A tyrosine on one strand of the DUF1874 domain-containing protein offers a binder both its backbone, for hydrogen bonding, and its ring, for packing. Here a 64-residue minibinder against that site is changed one mutation at a time. All structures and outcomes below come from computational prediction, with no binding measured.

Target sequence: MKKINDDKINKMPIALFNGTVATTNGIYQISNITIEEAKALIQEHSYISAIGHEATAQAMSDLLGVGVEMNRIQFFQEVGQKAIVLKLNVRPPEGVILTREEIEKVGYSFKLMERLQ

Starting binder: ELIRIDVNEEEAKKIAKLFGVPYEYIKPGVEGIIAMVVADKFIVEFEYLGDKIYRIELYPNENQ

Folding the sequences together gives this model.
């Protein structure tokens, strides 16, 4: 069993965002991660959607192979808590859901957002 | 109201230190936002623009 600090962090859900929005005072580090790194994180942690855009939630579901619902909430990160941010290179119109092939053609990026203080 | 400046790495390090941001958070890497400081009254964003140029923005924290 890891140290108490590691156990607490390992039990924290990972937030899922469609933007780099921080609502809790603190210092955040933001970095680019690959889809493979994002998948690994989702396999090791539970997650909570705070994605308020339907197309982005569906895209994250398709890309990561998990069920991600649209959920319009403000998410308040704890110290040590990670968030995965998905950004599609083109924002689809409301109600438009992209196929996996279309997602790949449009392009996307993943970022990791960590609250460190 | 938005304050925006583009600075070199030495200047970015000084500003990061002023706001308590560890250097390892702002080392050059991939372009894009790399660090944020969220305080009661304002937010500071650090962005790497490439070619050792950083963009630092300071704006009001509208969540307070």
């Amino acid at each position: 069993m890891k140290k108490i600090n590691d156990d607490k962090i390992n039990k924290m859900p990972i937030a899922l965002f469609n933007g780099t929005v921080a609502t809790t005072n603190g210092i955040y580090q933001i970095s680019n991660i690959t889809i493979e790194e994002a998948k690994a994180l989702i396999q090791e942690h539970s997650y909570i959607s705070a994605i308020g855009h339907e197309a982005t939630a569906q895209a994250m579901s398709d890309l990561l192979g998990v069920g991600v619902e649209m959920n319009r909430i403000q998410f308040f990160q704890e110290v040590g808590q990670k968030a995965i941010v998905l950004k599609l290179n083109v924002r689809p119109p409301e109600g438009v859901i992209l196929t996996r092939e279309e997602i790949e053609k449009v392009g996307y990026s993943f970022k990791l957002m960590e609250r460190l203080q | 109201e938005l304050i925006r400046i583009d600075v070199n790495e030495e200047e970015a390090k000084k500003i990061a230190k002023l706001f308590g941001v560890p250097y390892e958070y702002i080392k050059p890497g991939v372009e894009g936002i790399i660090a944020m400081v969220v305080a009661d009254k304002f937010i500071v964003e650090f962005e790497y623009l490439g070619d050792k140029i950083y963009r630092i923005e300071l704006y009001p924290n509208e969540n307070q």

The binder's second strand runs alongside the target strand, with binder Ile34, Met36 and Val38 making backbone hydrogen bonds to target Ile30, Tyr28 and Gly26, respectively. Each mutant is compared with the parent sequence, meaning the best design so far.

The first mutation, M36W, replaces a methionine whose side chain rests on target Ile30. It is predicted to be damaging. The mutant has no reliable placement on the target, perhaps because a rigid indole cannot fit where the flexible methionine lies.

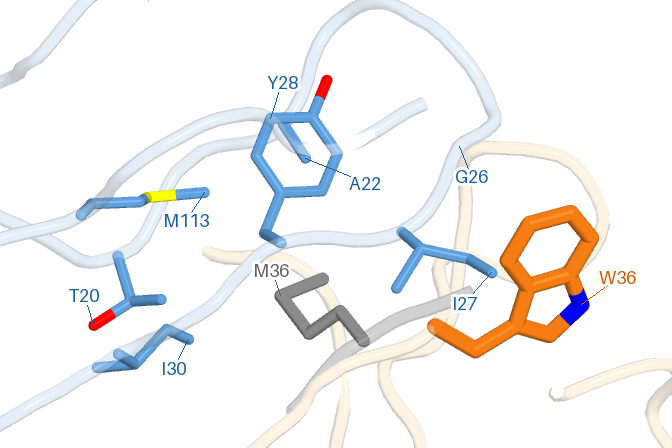
M36W, with the old side chain gray, the new one orange, and target residues including Tyr28, Ile30 and Met113 blue. Dashes in these pictures mark polar contacts in a single prediction; the text counts only contacts that most of the models share.

N63Y changes a loop asparagine near the binder's C-terminus that only grazes target Ala22. The prediction is that it is tolerated, with no real change, so the parent sequence stays. The tyrosine lies against target Val21 and Thr23, but extra packing here apparently adds little.

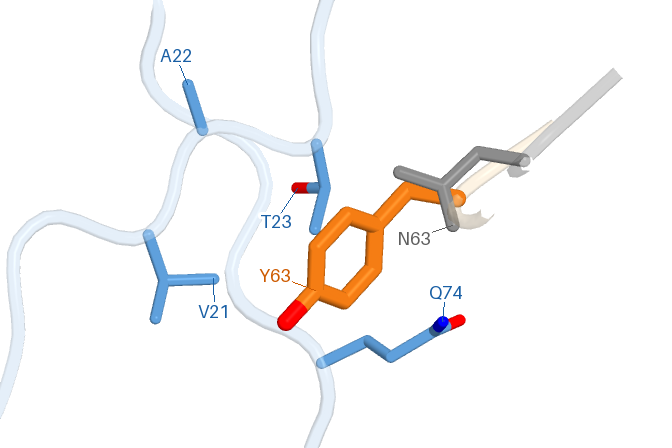
N63Y beside target Val21, Ala22, Thr23 and Gln74.

In D40Q, the residue replaced is a loop aspartate just past the second strand, hydrogen bonded to target Asn25. This mutation is predicted to be damaging, and it leaves the binding mode uncertain. Glutamine can also form hydrogen bonds, so aspartate's shorter reach or its charge may be what matters.

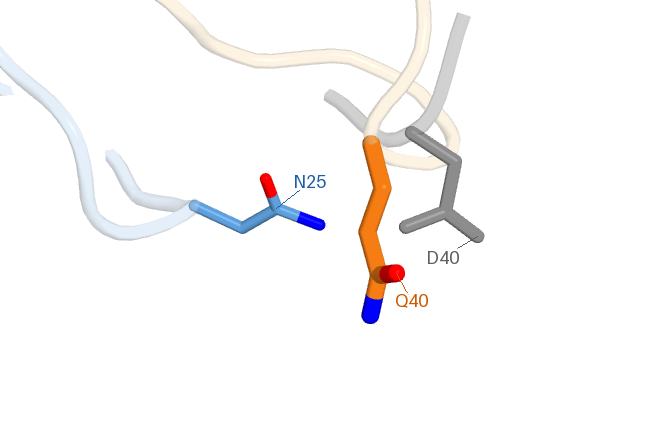
D40Q laid onto the earlier design's pose, with target Asn25.

M36F puts phenylalanine in place of the methionine that pairs with target Tyr28 and touches Ile30. The predicted effect is damaging. No dependable complex emerges, as with tryptophan, suggesting that aromatic rings are the wrong shape for this spot despite being hydrophobic.

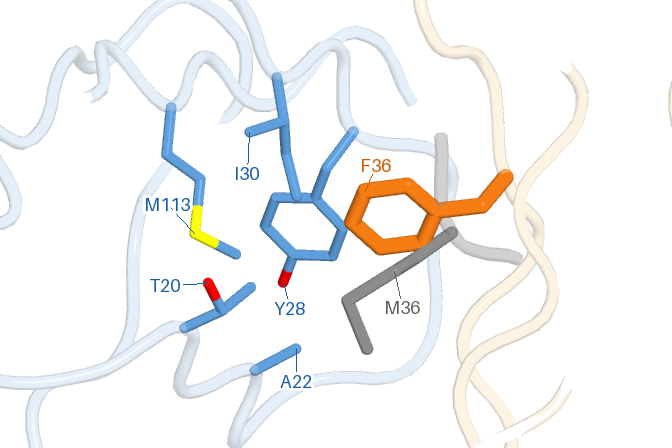
M36F among target Thr20, Ala22, Tyr28, Ile30 and Met113.

E11T falls in the binder's first helix, where the glutamate has no consistent contact with the target. It is predicted to be strongly advantageous, and the mutant becomes the parent sequence. The threonine makes no consistent contact either, but the interface changes elsewhere. Binder Tyr25 leaves target Gln29 to pack against and hydrogen bond with Gln117, binder Ile33 takes up Gln29, and binder Val30 loses target Asn32. The effect is presumably indirect, perhaps through how the helix supports the binding loop.

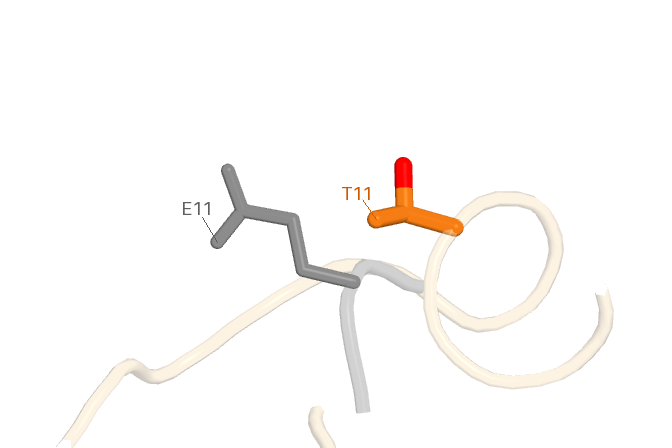
E11T, with no target residue near enough to draw.

A39T alters a second-strand alanine that just brushes target Asn25. It is predicted to be severely damaging. Threonine touches Asn25 no more closely, and although binder Val21 gains target Ile27, the contact changes that came with E11T are reversed. A larger, more polar group may disturb how the strand sits.

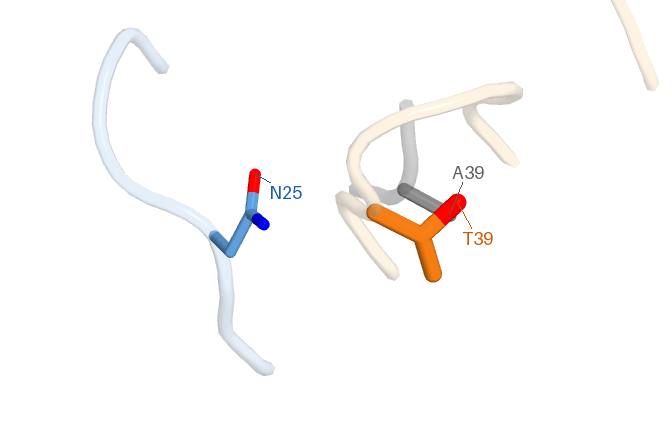
A39T next to target Asn25.

A39S adds only a hydroxyl to the same alanine at the fringe of target Asn25. This too is predicted to be highly damaging. The local contact remains marginal, while binder Tyr25 loses target Ile27 and Gln117. Since serine is small, polarity is a likelier common cause than bulk alone.

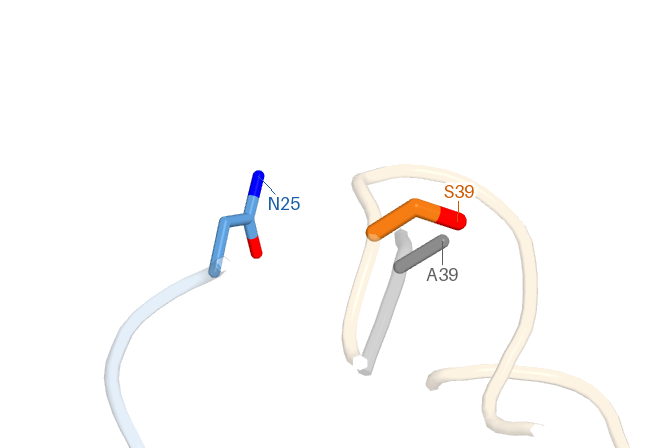
A39S with target Asn25.

N63E brings a negative charge to the loop position that skims target Ala22. The mutation is predicted to be very damaging. Glutamate only grazes target Ala22 and Thr23, while binder Tyr25 moves from target Gln117 back to Gln29, which binder Ile33 loses. Because tyrosine is tolerated in the starting sequence, charge seems a more plausible cause than size.

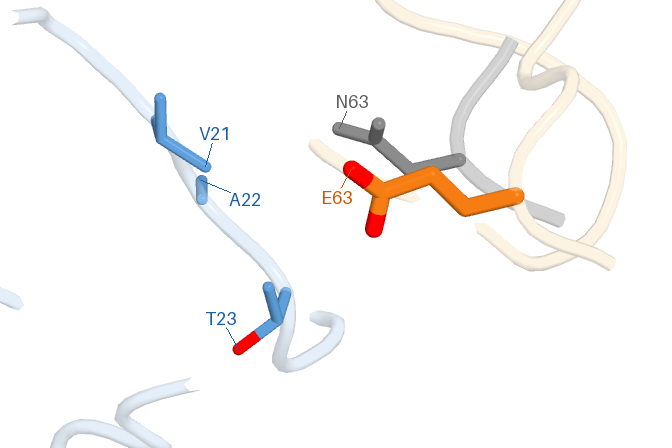
N63E near target Val21, Ala22 and Thr23.

V21Y enlarges a binder loop valine in faint contact with target Ile27. It is predicted to be damaging. The ring does settle against Ile27, so the contacts do not explain the result.

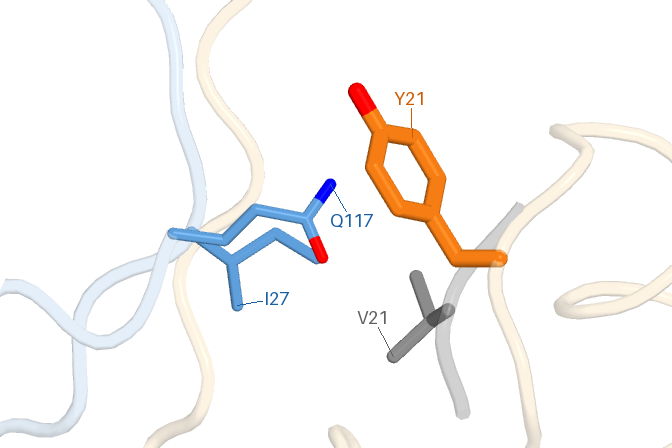
V21Y with target Ile27 and Gln117.

With A39E, the strand alanine that lightly touches target Asn25 becomes long and charged. A severely damaging effect is predicted, and the binder can no longer be placed with confidence. All three replacements here are polar and larger than alanine, which points to a preference for a small nonpolar residue.

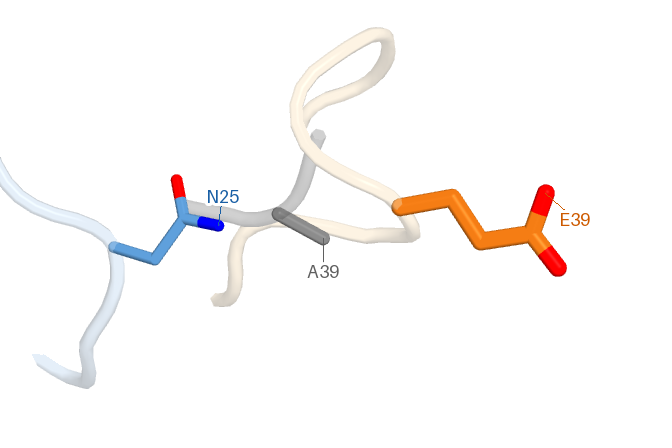
A39E laid onto the earlier design's pose, beside target Asn25.

A35I changes another second-strand alanine, which scarcely reaches target Tyr28. It is predicted to be advantageous and joins E11T in the parent sequence. The isoleucine packs against target Gln29. Its branched side chain favors strand geometry, so it may both steady the pairing and cover more of the target.

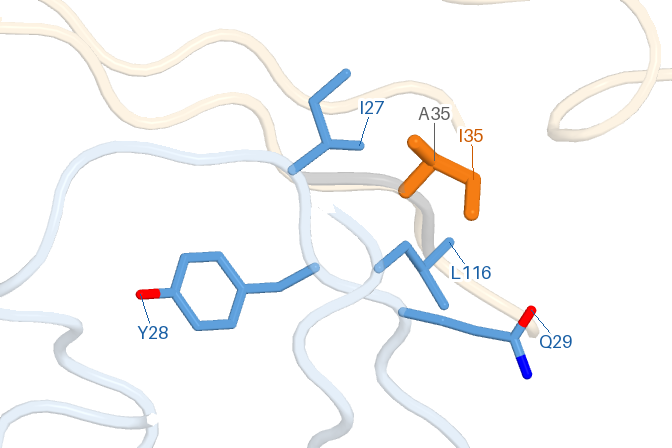
A35I facing target Ile27, Tyr28, Gln29 and Leu116.

V37N replaces the strand valine that leans on target Ile27. This mutation is predicted to be strongly damaging. Asparagine still contacts Ile27, but a polar amide is probably a poor partner for that hydrocarbon, and it suits a strand less well than valine.

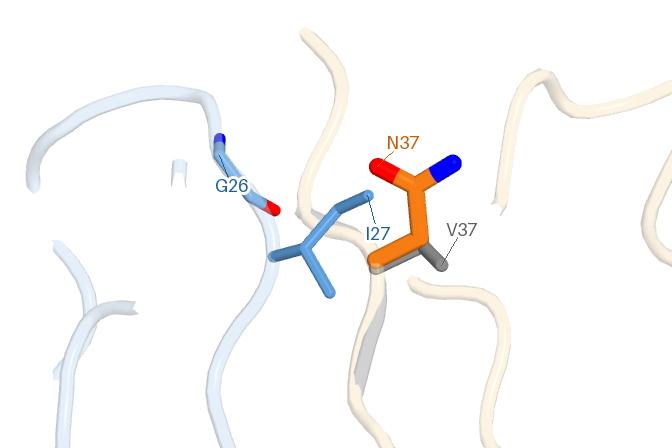
V37N across from target Gly26 and Ile27.

K52G removes the side chain of a loop lysine that has no lasting target contact. It is predicted to be tolerated, making essentially no difference, and is not carried forward. Glycine also stays out of the interface, which likely accounts for the neutral result.

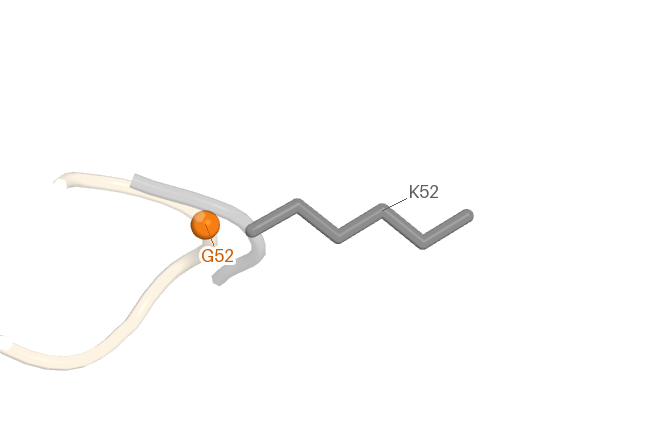
K52G, with no target residue within drawing range.

V21M lengthens the binder loop valine at the edge of target Ile27. The prediction is that it is highly damaging. Methionine finds no stable target contact, and binder Tyr25 loses its packing with target Gln117, although binder Asn63 gains a hydrogen bond to the backbone of target Ala22. Taken with V21Y, this suggests that the compact valine helps shape the loop.

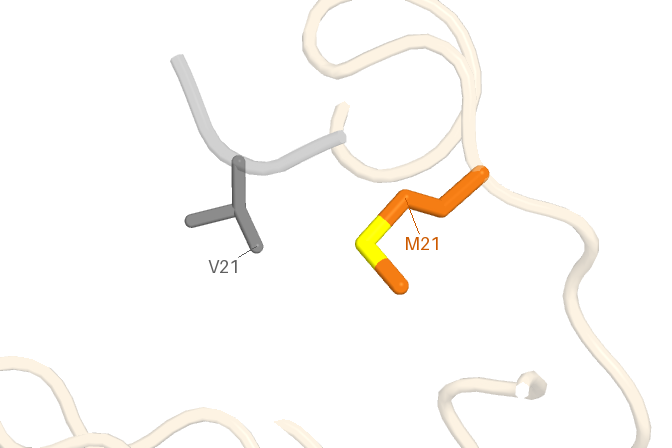
V21M, with the old binder laid onto the new pose and no target residue close enough to show.

N63G strips away the asparagine side chain, which in the current parent sequence rests on target Val21. The mutation is predicted to be tolerated, with neither gain nor loss, and the parent sequence is kept. Glycine makes no persistent contact, so this packing appears dispensable.

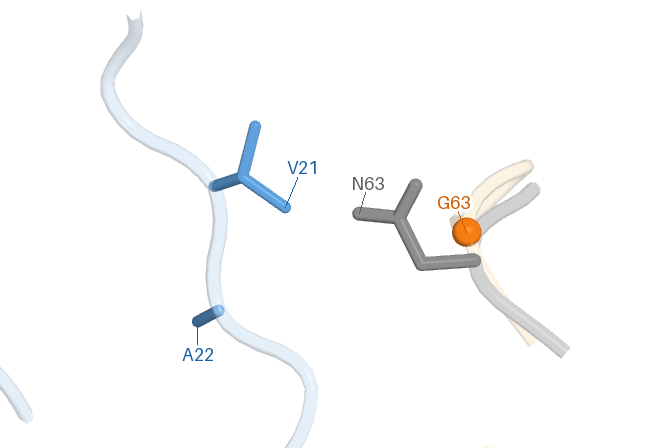
N63G beside target Val21 and Ala22.

V38N changes the strand valine that nestles among target Ala22, Asn25 and Tyr28 while its backbone bonds to Gly26. It is predicted to be severely damaging. Asparagine keeps only a glancing contact with Asn25, and the binder shifts. Binder Ile33 and Ile35 stop packing against target Gln29 and now make backbone bonds to target Ile30 and Tyr28. Binder Ile34 loses its bond to Ile30, and the backbone of binder Glu31 bonds to Gln29. The valine's hydrophobic fit probably holds the two strands in register.

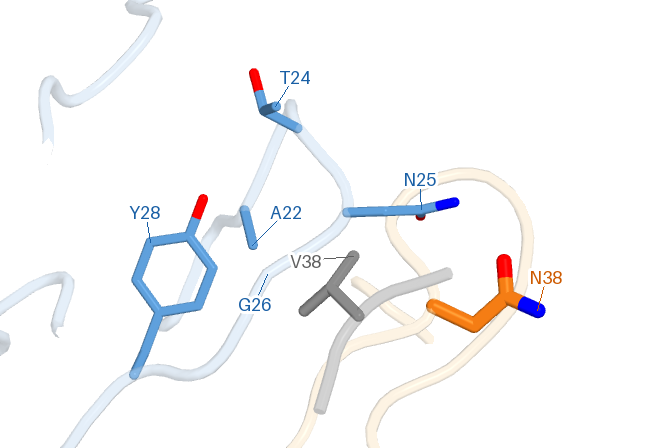
V38N among target Ala22, Thr24, Asn25, Gly26 and Tyr28.

Y25W exchanges the loop tyrosine that covers target Ile27, Leu116 and Gln117 and hydrogen bonds to Gln117. It is predicted to be tolerated, about level with the parent sequence, which is retained. Tryptophan covers the same three residues without the hydrogen bond, so aromatic packing may matter more than the hydroxyl.

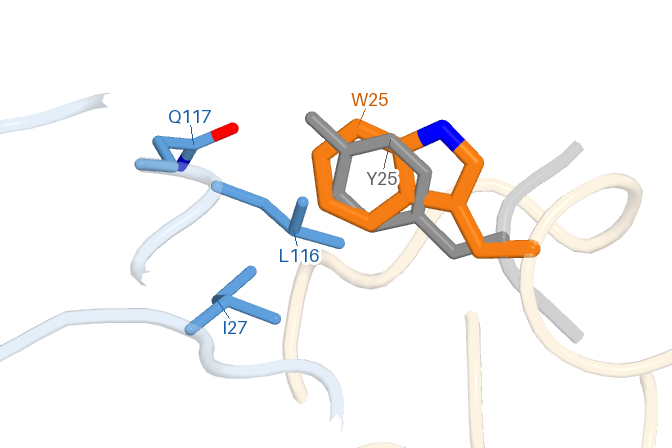
Y25W against target Ile27, Leu116 and Gln117.

The best design overall carries E11T and A35I. Together they are predicted to be strongly advantageous over the start, and the interface is modelled with confidence.

Final binder: ELIRIDVNEETAKKIAKLFGVPYEYIKPGVEGIIIMVVADKFIVEFEYLGDKIYRIELYPNENQ

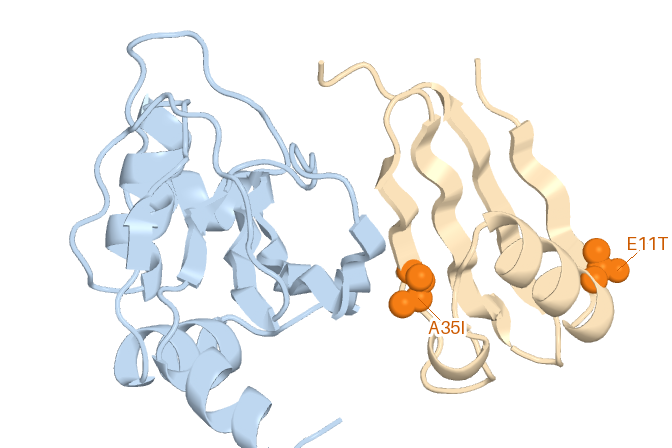
The final complex, with the target pale blue, the binder pale orange, and the side chains changed by E11T and A35I as orange spheres.

The predictions favor a binder strand that pairs through positions 34, 36 and 38 with target Ile30, Tyr28 and Gly26 and carries nonpolar side chains. They prefer isoleucine at 35 against target Gln29, flexible methionine at 36 over target Tyr28 and Ile30, valine at 37 on target Ile27, and valine at 38 among target Ala22, Asn25 and Tyr28. Alanine follows at 39, then aspartate at 40 to bond with target Asn25.

Beyond the strand, they favor an aromatic ring at binder position 25 over target Ile27, Leu116 and Gln117, a compact valine at 21, and threonine over glutamate at 11, though it lies outside the interface. They argue against aromatics at binder position 36, asparagine at 37 or 38, polar residues at 39, glutamine at 40, larger side chains at 21 and glutamate at 63.